The starting design is a nanobody that rests its CDR2 and CDR3 loops against helices and adjoining loops of its target, a VapC family toxin from a Trichlorobacter type II toxin-antitoxin system. All structures and binding effects described here are computed, not measured.

Target sequence: MIVVLDASAAVGVTLMQPQAKPLISHLETASLVLTPDLFVSEVCNAFWKYRKANLLDREQAEQLLAMTLELPDRIESAADCYQEAFALAVRHQHPFYDTLYLVLARRHAATLLTIDKRLVALANSLEIQVAM

Starting nanobody, numbered sequentially along the chain: QVQLQESGGGLVQAGGSLKLSCTASGLTSSINAMGWFRQIARKKREFVASISLVLGITNYLDSVKGRFIISRDDAKNTLYLQMNSLKPEDTAVYYCAASKRLLRTRREERYDYWGQGTQVTVSS

Backbone model:
Amino acid sequence: MIVVLDASAAVGVTLMQPQAKPLISHLETASLVLTPDLFVSEVCNAFWKYRKANLLDREQAEQLLAMTLELPDRIESAADCYQEAFALAVRHQHPFYDTLYLVLARRHAATLLTIDKRLVALANSLEIQVAM
Amino acid sequence: QVQLQESGGGLVQAGGSLKLSCTASGLTSSINAMGWFRQIARKKREFVASISLVLGITNYLDSVKGRFIISRDDAKNTLYLQMNSLKPEDTAVYYCAASKRLLRTRREERYDYWGQGTQVTVSS
Repeated sequence: MIVVLDASAAVGVTLMQPQAKPLISHLETASLVLTPDLFVSEVCNAFWKYRKANLLDREQAEQLLAMTLELPDRIESAADCYQEAFALAVRHQHPFYDTLYLVLARRHAATLLTIDKRLVALANSLEIQVAM
Repeated sequence: QVQLQESGGGLVQAGGSLKLSCTASGLTSSINAMGWFRQIARKKREFVASISLVLGITNYLDSVKGRFIISRDDAKNTLYLQMNSLKPEDTAVYYCAASKRLLRTRREERYDYWGQGTQVTVSS
């Protein structure tokens, strides 16, 4: 099974958040874990927020960041899919950043792994396989 | 830059038990999973057990599930394999391995560092 991993799910897994626990089995059994390059920026920003809020010290944040960035097998460039993602974002009046994940999932017939309920709803409306 | 040292191998009768140890040293902060593999003479090395160090997720080869227990002492940077109810077919060289990967650690190619191996011989 090919999966597309979004940043919120990835951070949730490495922080062992309850809402991300169901996704661990999907990650463990996946044959290939994909994500768009936006993932790197989103993960970095998420751990920066944890550090800023004093929820993690610097060493913890850096270690967990590195660990989270090792979860995908392949990071895909937005340059390869931005036209399709933009068209989808315009058509459905949805943020472009989210549609990058959806386009990648659709192109690979992959299951999207996310804890974002709005992204789940859009994926379902597009008949993209999603696990939450 | 990570060194792994196995110990605890030896000769044991069928039905007996052994506990293998593997101590990690060097730049261990990059290690997210550890595991045990075994090699029977003239066969491919096979997966035995693994543990995700952060998530605590364990995996076992089906034929050892329920008999072998993988565990870790974080303070000592030491991985263990408790092997119970040993059978002659468990005779092999057992290797400790460490991975930078957090998950999908049944696959030999996902491991970056390997020990030298310790012989386990189970007599009938």

In CDR2, V54 and L55 lie against target M67 and M16 respectively, and N59 hydrogen-bonds to target E28. In CDR3, L102 covers target M67 and L71, while L103 meets target L27. Binder R101 forms a salt bridge with target E70, R110 forms one with target D73, and R107 hydrogen-bonds to the backbone of target A30. Binder R104 lies along target L27, E28, A30 and V33, bonds to E28 through its own backbone and pairs with D73.

## Round 1: Positions 104 and 105

R104->S/T105->R in CDR3 is predicted to weaken binding greatly. Serine is too short to replace arginine's packing and has no charge to offer target D73, while T105 only grazed target E28. The mutant cannot be placed reliably, so this explanation is an inference.

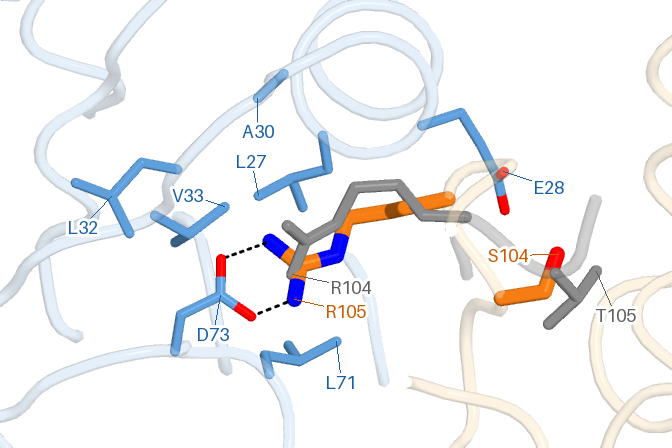
R104->S/T105->R, with old side chains in gray, new ones in orange and target residues, including E28 and D73, in blue. Dashes in these pictures mark polar contacts in a single prediction; only those that persist from model to model count as bonds in the text.

## Round 2: Phenylalanine and lysine

With L102->F/R104->K, predicted affinity falls, and no clear binding mode emerges. Lysine keeps the charge but lacks arginine's branched hydrogen-bonding group, and phenylalanine may crowd target M67 and L71. Either mutation could be responsible.

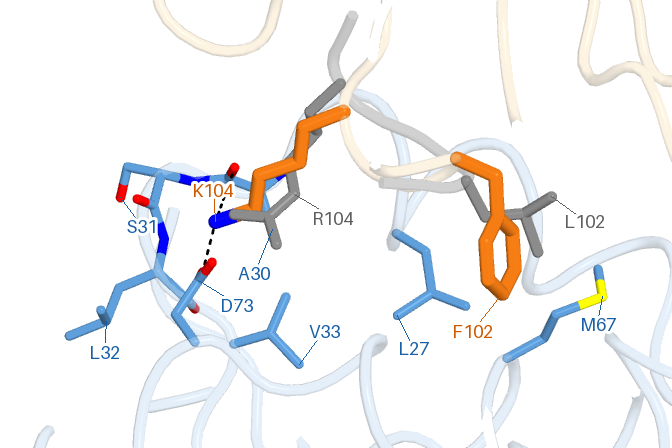
L102->F/R104->K beside target L27, M67 and D73.

## Round 3: Positions 103 and 104

L103->I/R104->S is expected to give a much weaker binder. Its placement is uncertain, but serine again removes the charge that paired with target D73, and isoleucine may fit differently against target L27.

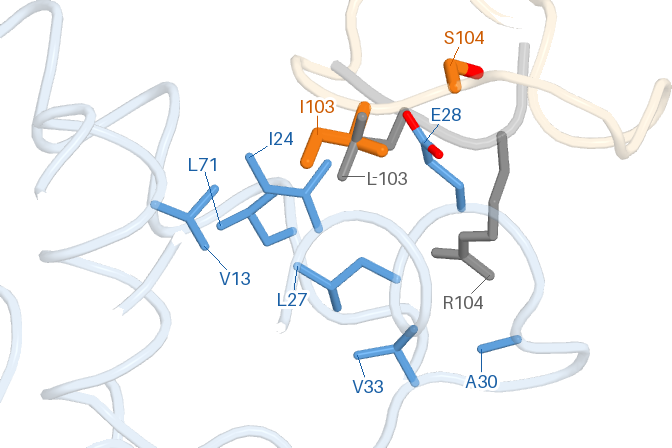
L103->I/R104->S near target L27, E28 and V33.

## Round 4: Methionine at 104

R104->M alone is predicted to diminish binding sharply, leaving no dependable model of the complex. Methionine is long and can pack, but cannot form a salt bridge with target D73. This suggests that arginine's charged tip matters as well as its length.

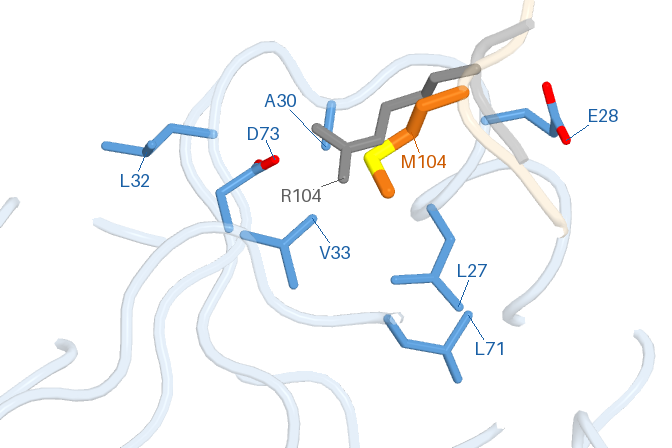
R104->M among target L27, V33 and D73.

## Round 5: Positions 55 and 107

Predicted affinity falls steeply with L55->R/R107->Y. The new contacts are unresolved, but the CDR2 mutation puts a charge where leucine met nonpolar target M16, and the CDR3 mutation replaces the hydrogen-bond partner of target A30.

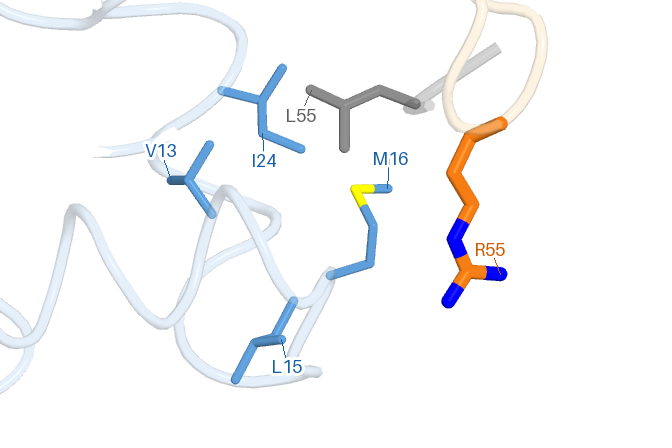
L55->R near target V13, M16 and I24.

## Round 6: Mutations in all three CDRs

N32->Y/V54->I/N59->H/R101->K is predicted to strengthen binding, and replaces the starting design as the running best. In CDR1, N32 only brushed target M67, whereas tyrosine spreads across A66, M67 and E70. Binder I54, H59 and K101 preserve their predecessors' contacts, and L103 now also reaches target L71. The broader packing plausibly helps, though no mutation can be credited individually.

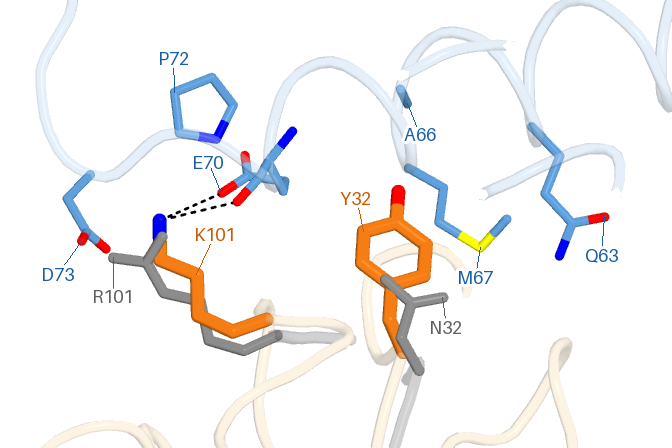
N32->Y/R101->K beside target A66, M67 and E70.

## Round 7: Aromatic and polar replacements

Y32->F/I54->T/L103->F/R110->N leaves predicted affinity about the same and is not carried forward. F32 and T54 keep the existing contacts, and F103 adds target V13 and I24. N110 gives up the salt bridge to target D73, while binder K101 switches its bridge from E70 to D73. Binder H59 gains packing against target E28, but R104 loses it against target L27. Gains and losses may cancel.

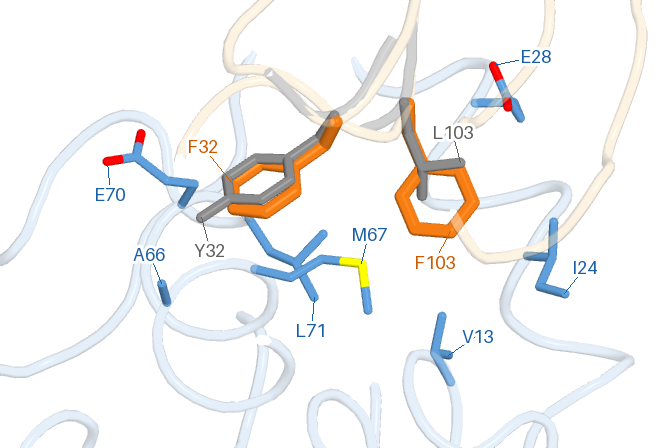
Y32->F/L103->F with target V13, I24, M67 and E70.

## Round 8: Positions 105 and 107

T105->K/R107->G is predicted to weaken binding severely, and the nanobody finds no convincing orientation. Glycine removes the side chain that reached target A30 and may loosen CDR3. Lysine near acidic target E28 evidently does not compensate.

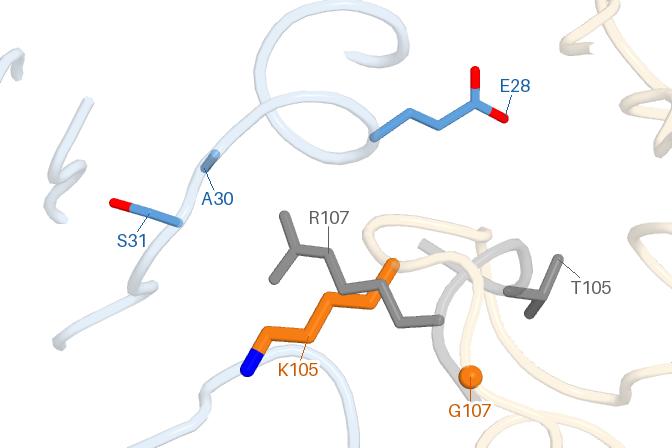
T105->K/R107->G near target E28, A30 and S31.

## Round 9: Positions 32 and 103

The Y32->M/L103->N variant is expected to be a far weaker binder. Its contacts cannot be assigned, but polar asparagine probably suits target L27 and L71 poorly, and methionine lacks the ring that lay across target A66, M67 and E70.

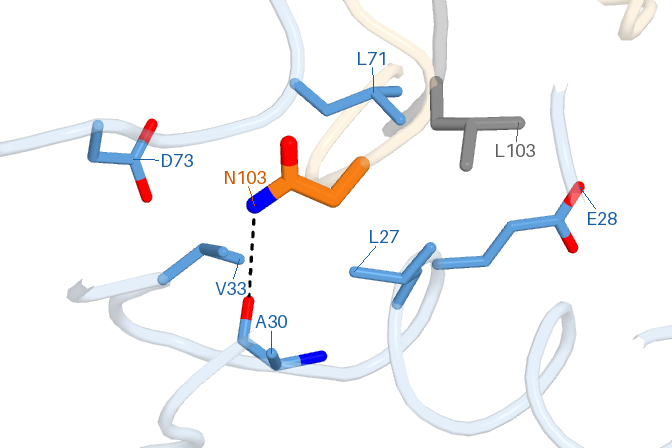
L103->N among target L27, E28 and L71.

## Round 10: Position 55 and a CDR3 stretch

L55->I/K101->R/L102->I/L103->N brings a large fall in predicted affinity, with no trustworthy arrangement to inspect. Arginine at 101 already paired with target E70 in the starting design. Suspicion therefore rests more on polar N103 and on the isoleucines, which branch closer to the backbone than leucine.

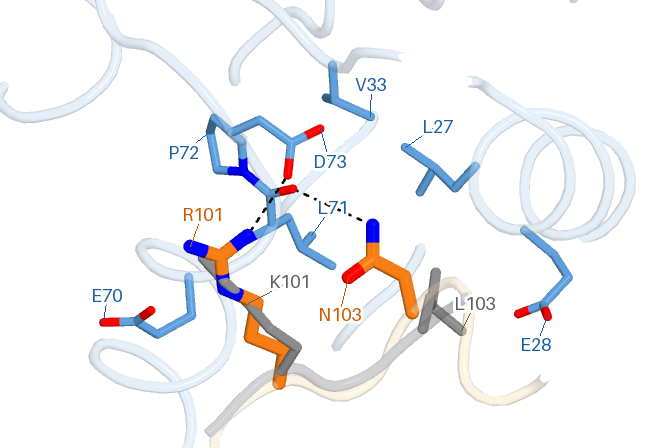
K101->R/L103->N beside target L27, E70 and L71.

## Round 11: Valine at 102

L102->V is predicted to boost binding and joins the running best. The smaller side chain still touches target M67 and L71, while in CDR2, I54 gains target Q63 and L55 gains target M67. Less bulk in CDR3 may let the neighboring loop settle closer to this helix.

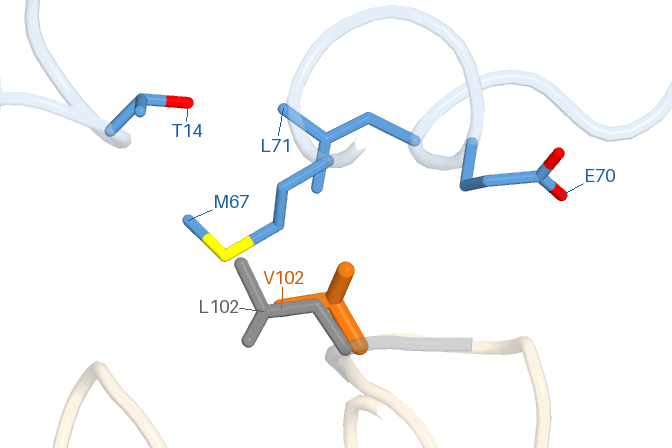
L102->V against target M67 and L71.

## Round 12: Positions 55, 105, 107 and 110

L55->I/T105->A/R107->G/R110->K is predicted to diminish binding greatly. With the geometry uncertain, possible causes include altered packing at target M16 and M67, loss of the hydrogen bond to target A30, and lysine's shorter reach toward target D73.

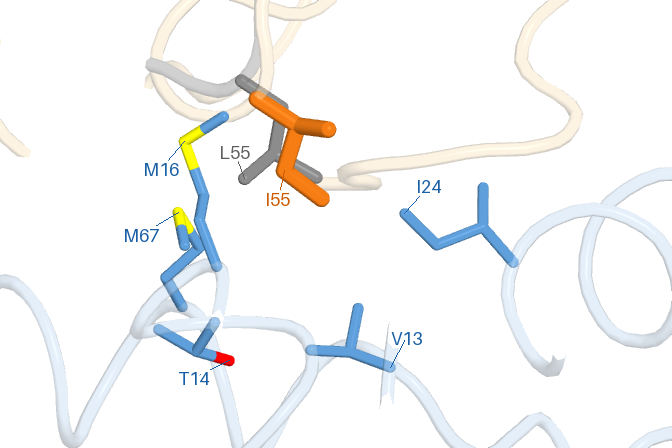
L55->I near target M16, I24 and M67.

## Round 13: Positions 32, 55, 103 and 105

With Y32->R/L55->G/L103->I/T105->S, predicted affinity falls sharply, and the model settles on no reliable complex. Glycine leaves no side chain to cover target M16 and M67, although disturbed packing at binder positions 32 and 103 could also contribute.

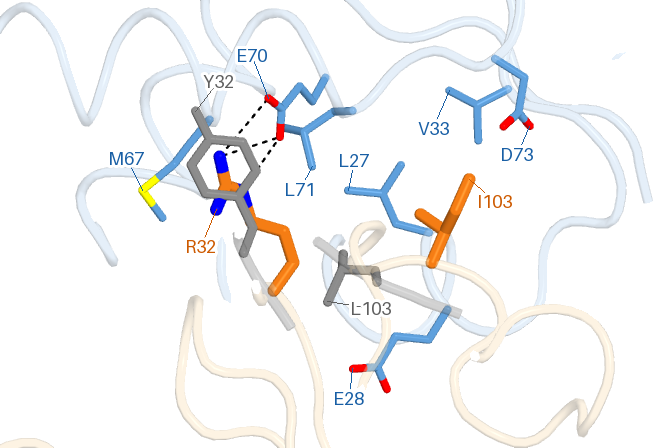
Y32->R/L103->I with target L27, M67, E70 and L71.

## Round 14: Positions 57, 104, 105 and 107

I57->Y/R104->P/T105->G/R107->Q is expected to make a much weaker binder. How it would sit is unclear. Proline lacks both the charge that paired with target D73 and a backbone NH to offer target E28. In CDR2, tyrosine may be too bulky where I57 met target I24.

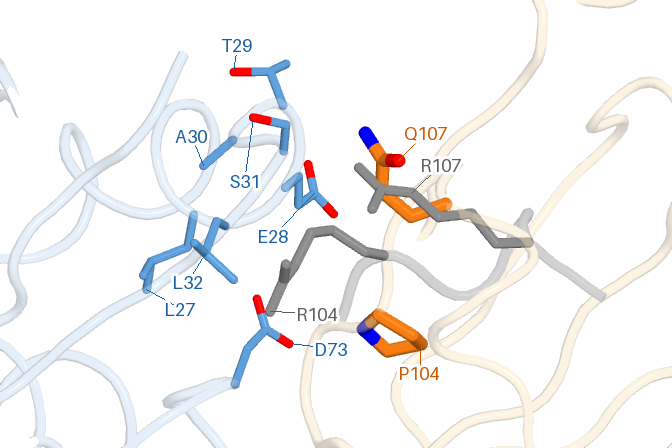
R104->P/R107->Q beside target E28, A30 and D73.

## Round 15: Arginine at 32

On its own, Y32->R is predicted to weaken binding. Arginine keeps target M67 but loses A66 and E70. The effect appears to spread into CDR3: K101 loses its salt bridge to target E70, V102 its contact with target L71, and R104 a hydrogen bond to the backbone of target L27.

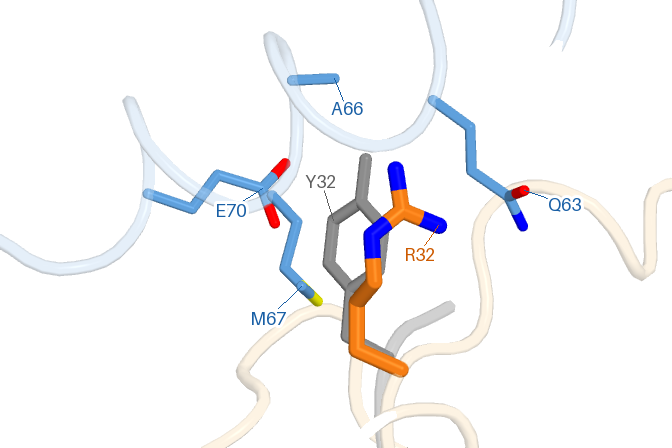
Y32->R near target A66, M67 and E70.

## Round 16: Positions 32 and 102

Predicted affinity rises with Y32->N/V102->P, which becomes the running best. The restored asparagine touches only target M67, but proline holds M67 and L71 and adds E70. Binder K101 gains packing against target E70 and hydrogen bonds to the backbones of E70 and P72. Proline may steady CDR3 in a suitable shape, though neither mutation is tested alone.

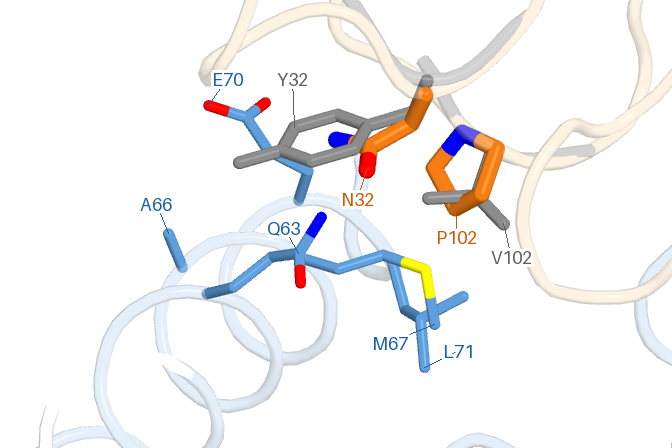
Y32->N/V102->P against target M67, E70 and L71.

## What the predictions favor

The best design overall comes from round 16 and carries V54->I/N59->H/R101->K/L102->P relative to the start. It is expected to be a far stronger binder, with moderate confidence in its modelled interface.

Final sequence: QVQLQESGGGLVQAGGSLKLSCTASGLTSSINAMGWFRQIARKKREFVASISLILGITHYLDSVKGRFIISRDDAKNTLYLQMNSLKPEDTAVYYCAASKKPLRTRREERYDYWGQGTQVTVSS

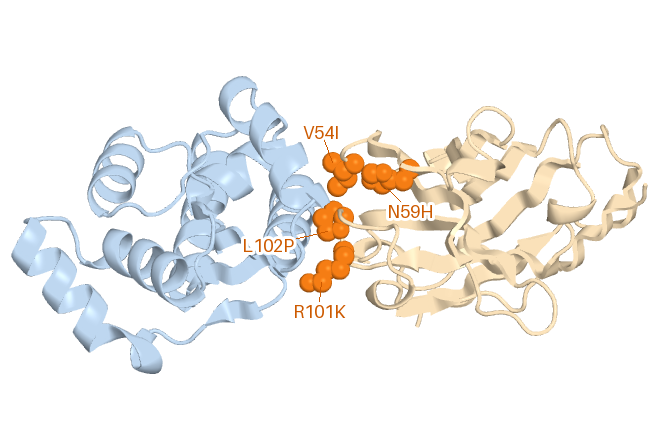
The final complex, with the target pale blue, the binder pale orange and side chains that differ from the start as orange spheres.

The predictions favor nonpolar packing supported by positive charges. A compact residue at binder position 102, valine or proline, suits target M67 and L71. Binder I54, L55, I57 and L103 extend the packing over target L64, M16, I24 and L27. Binder K101 pairs with target E70, R104 and R110 with target D73, and H59 and R107 hydrogen-bond to target E28 and A30.

The clearest things to avoid are replacing binder R104 and putting arginine at 32, since single mutations at both sites lower predicted affinity. Replacing binder L55 or R107, or making position 103 polar, also looks unfavorable, but that evidence comes only from combined mutations.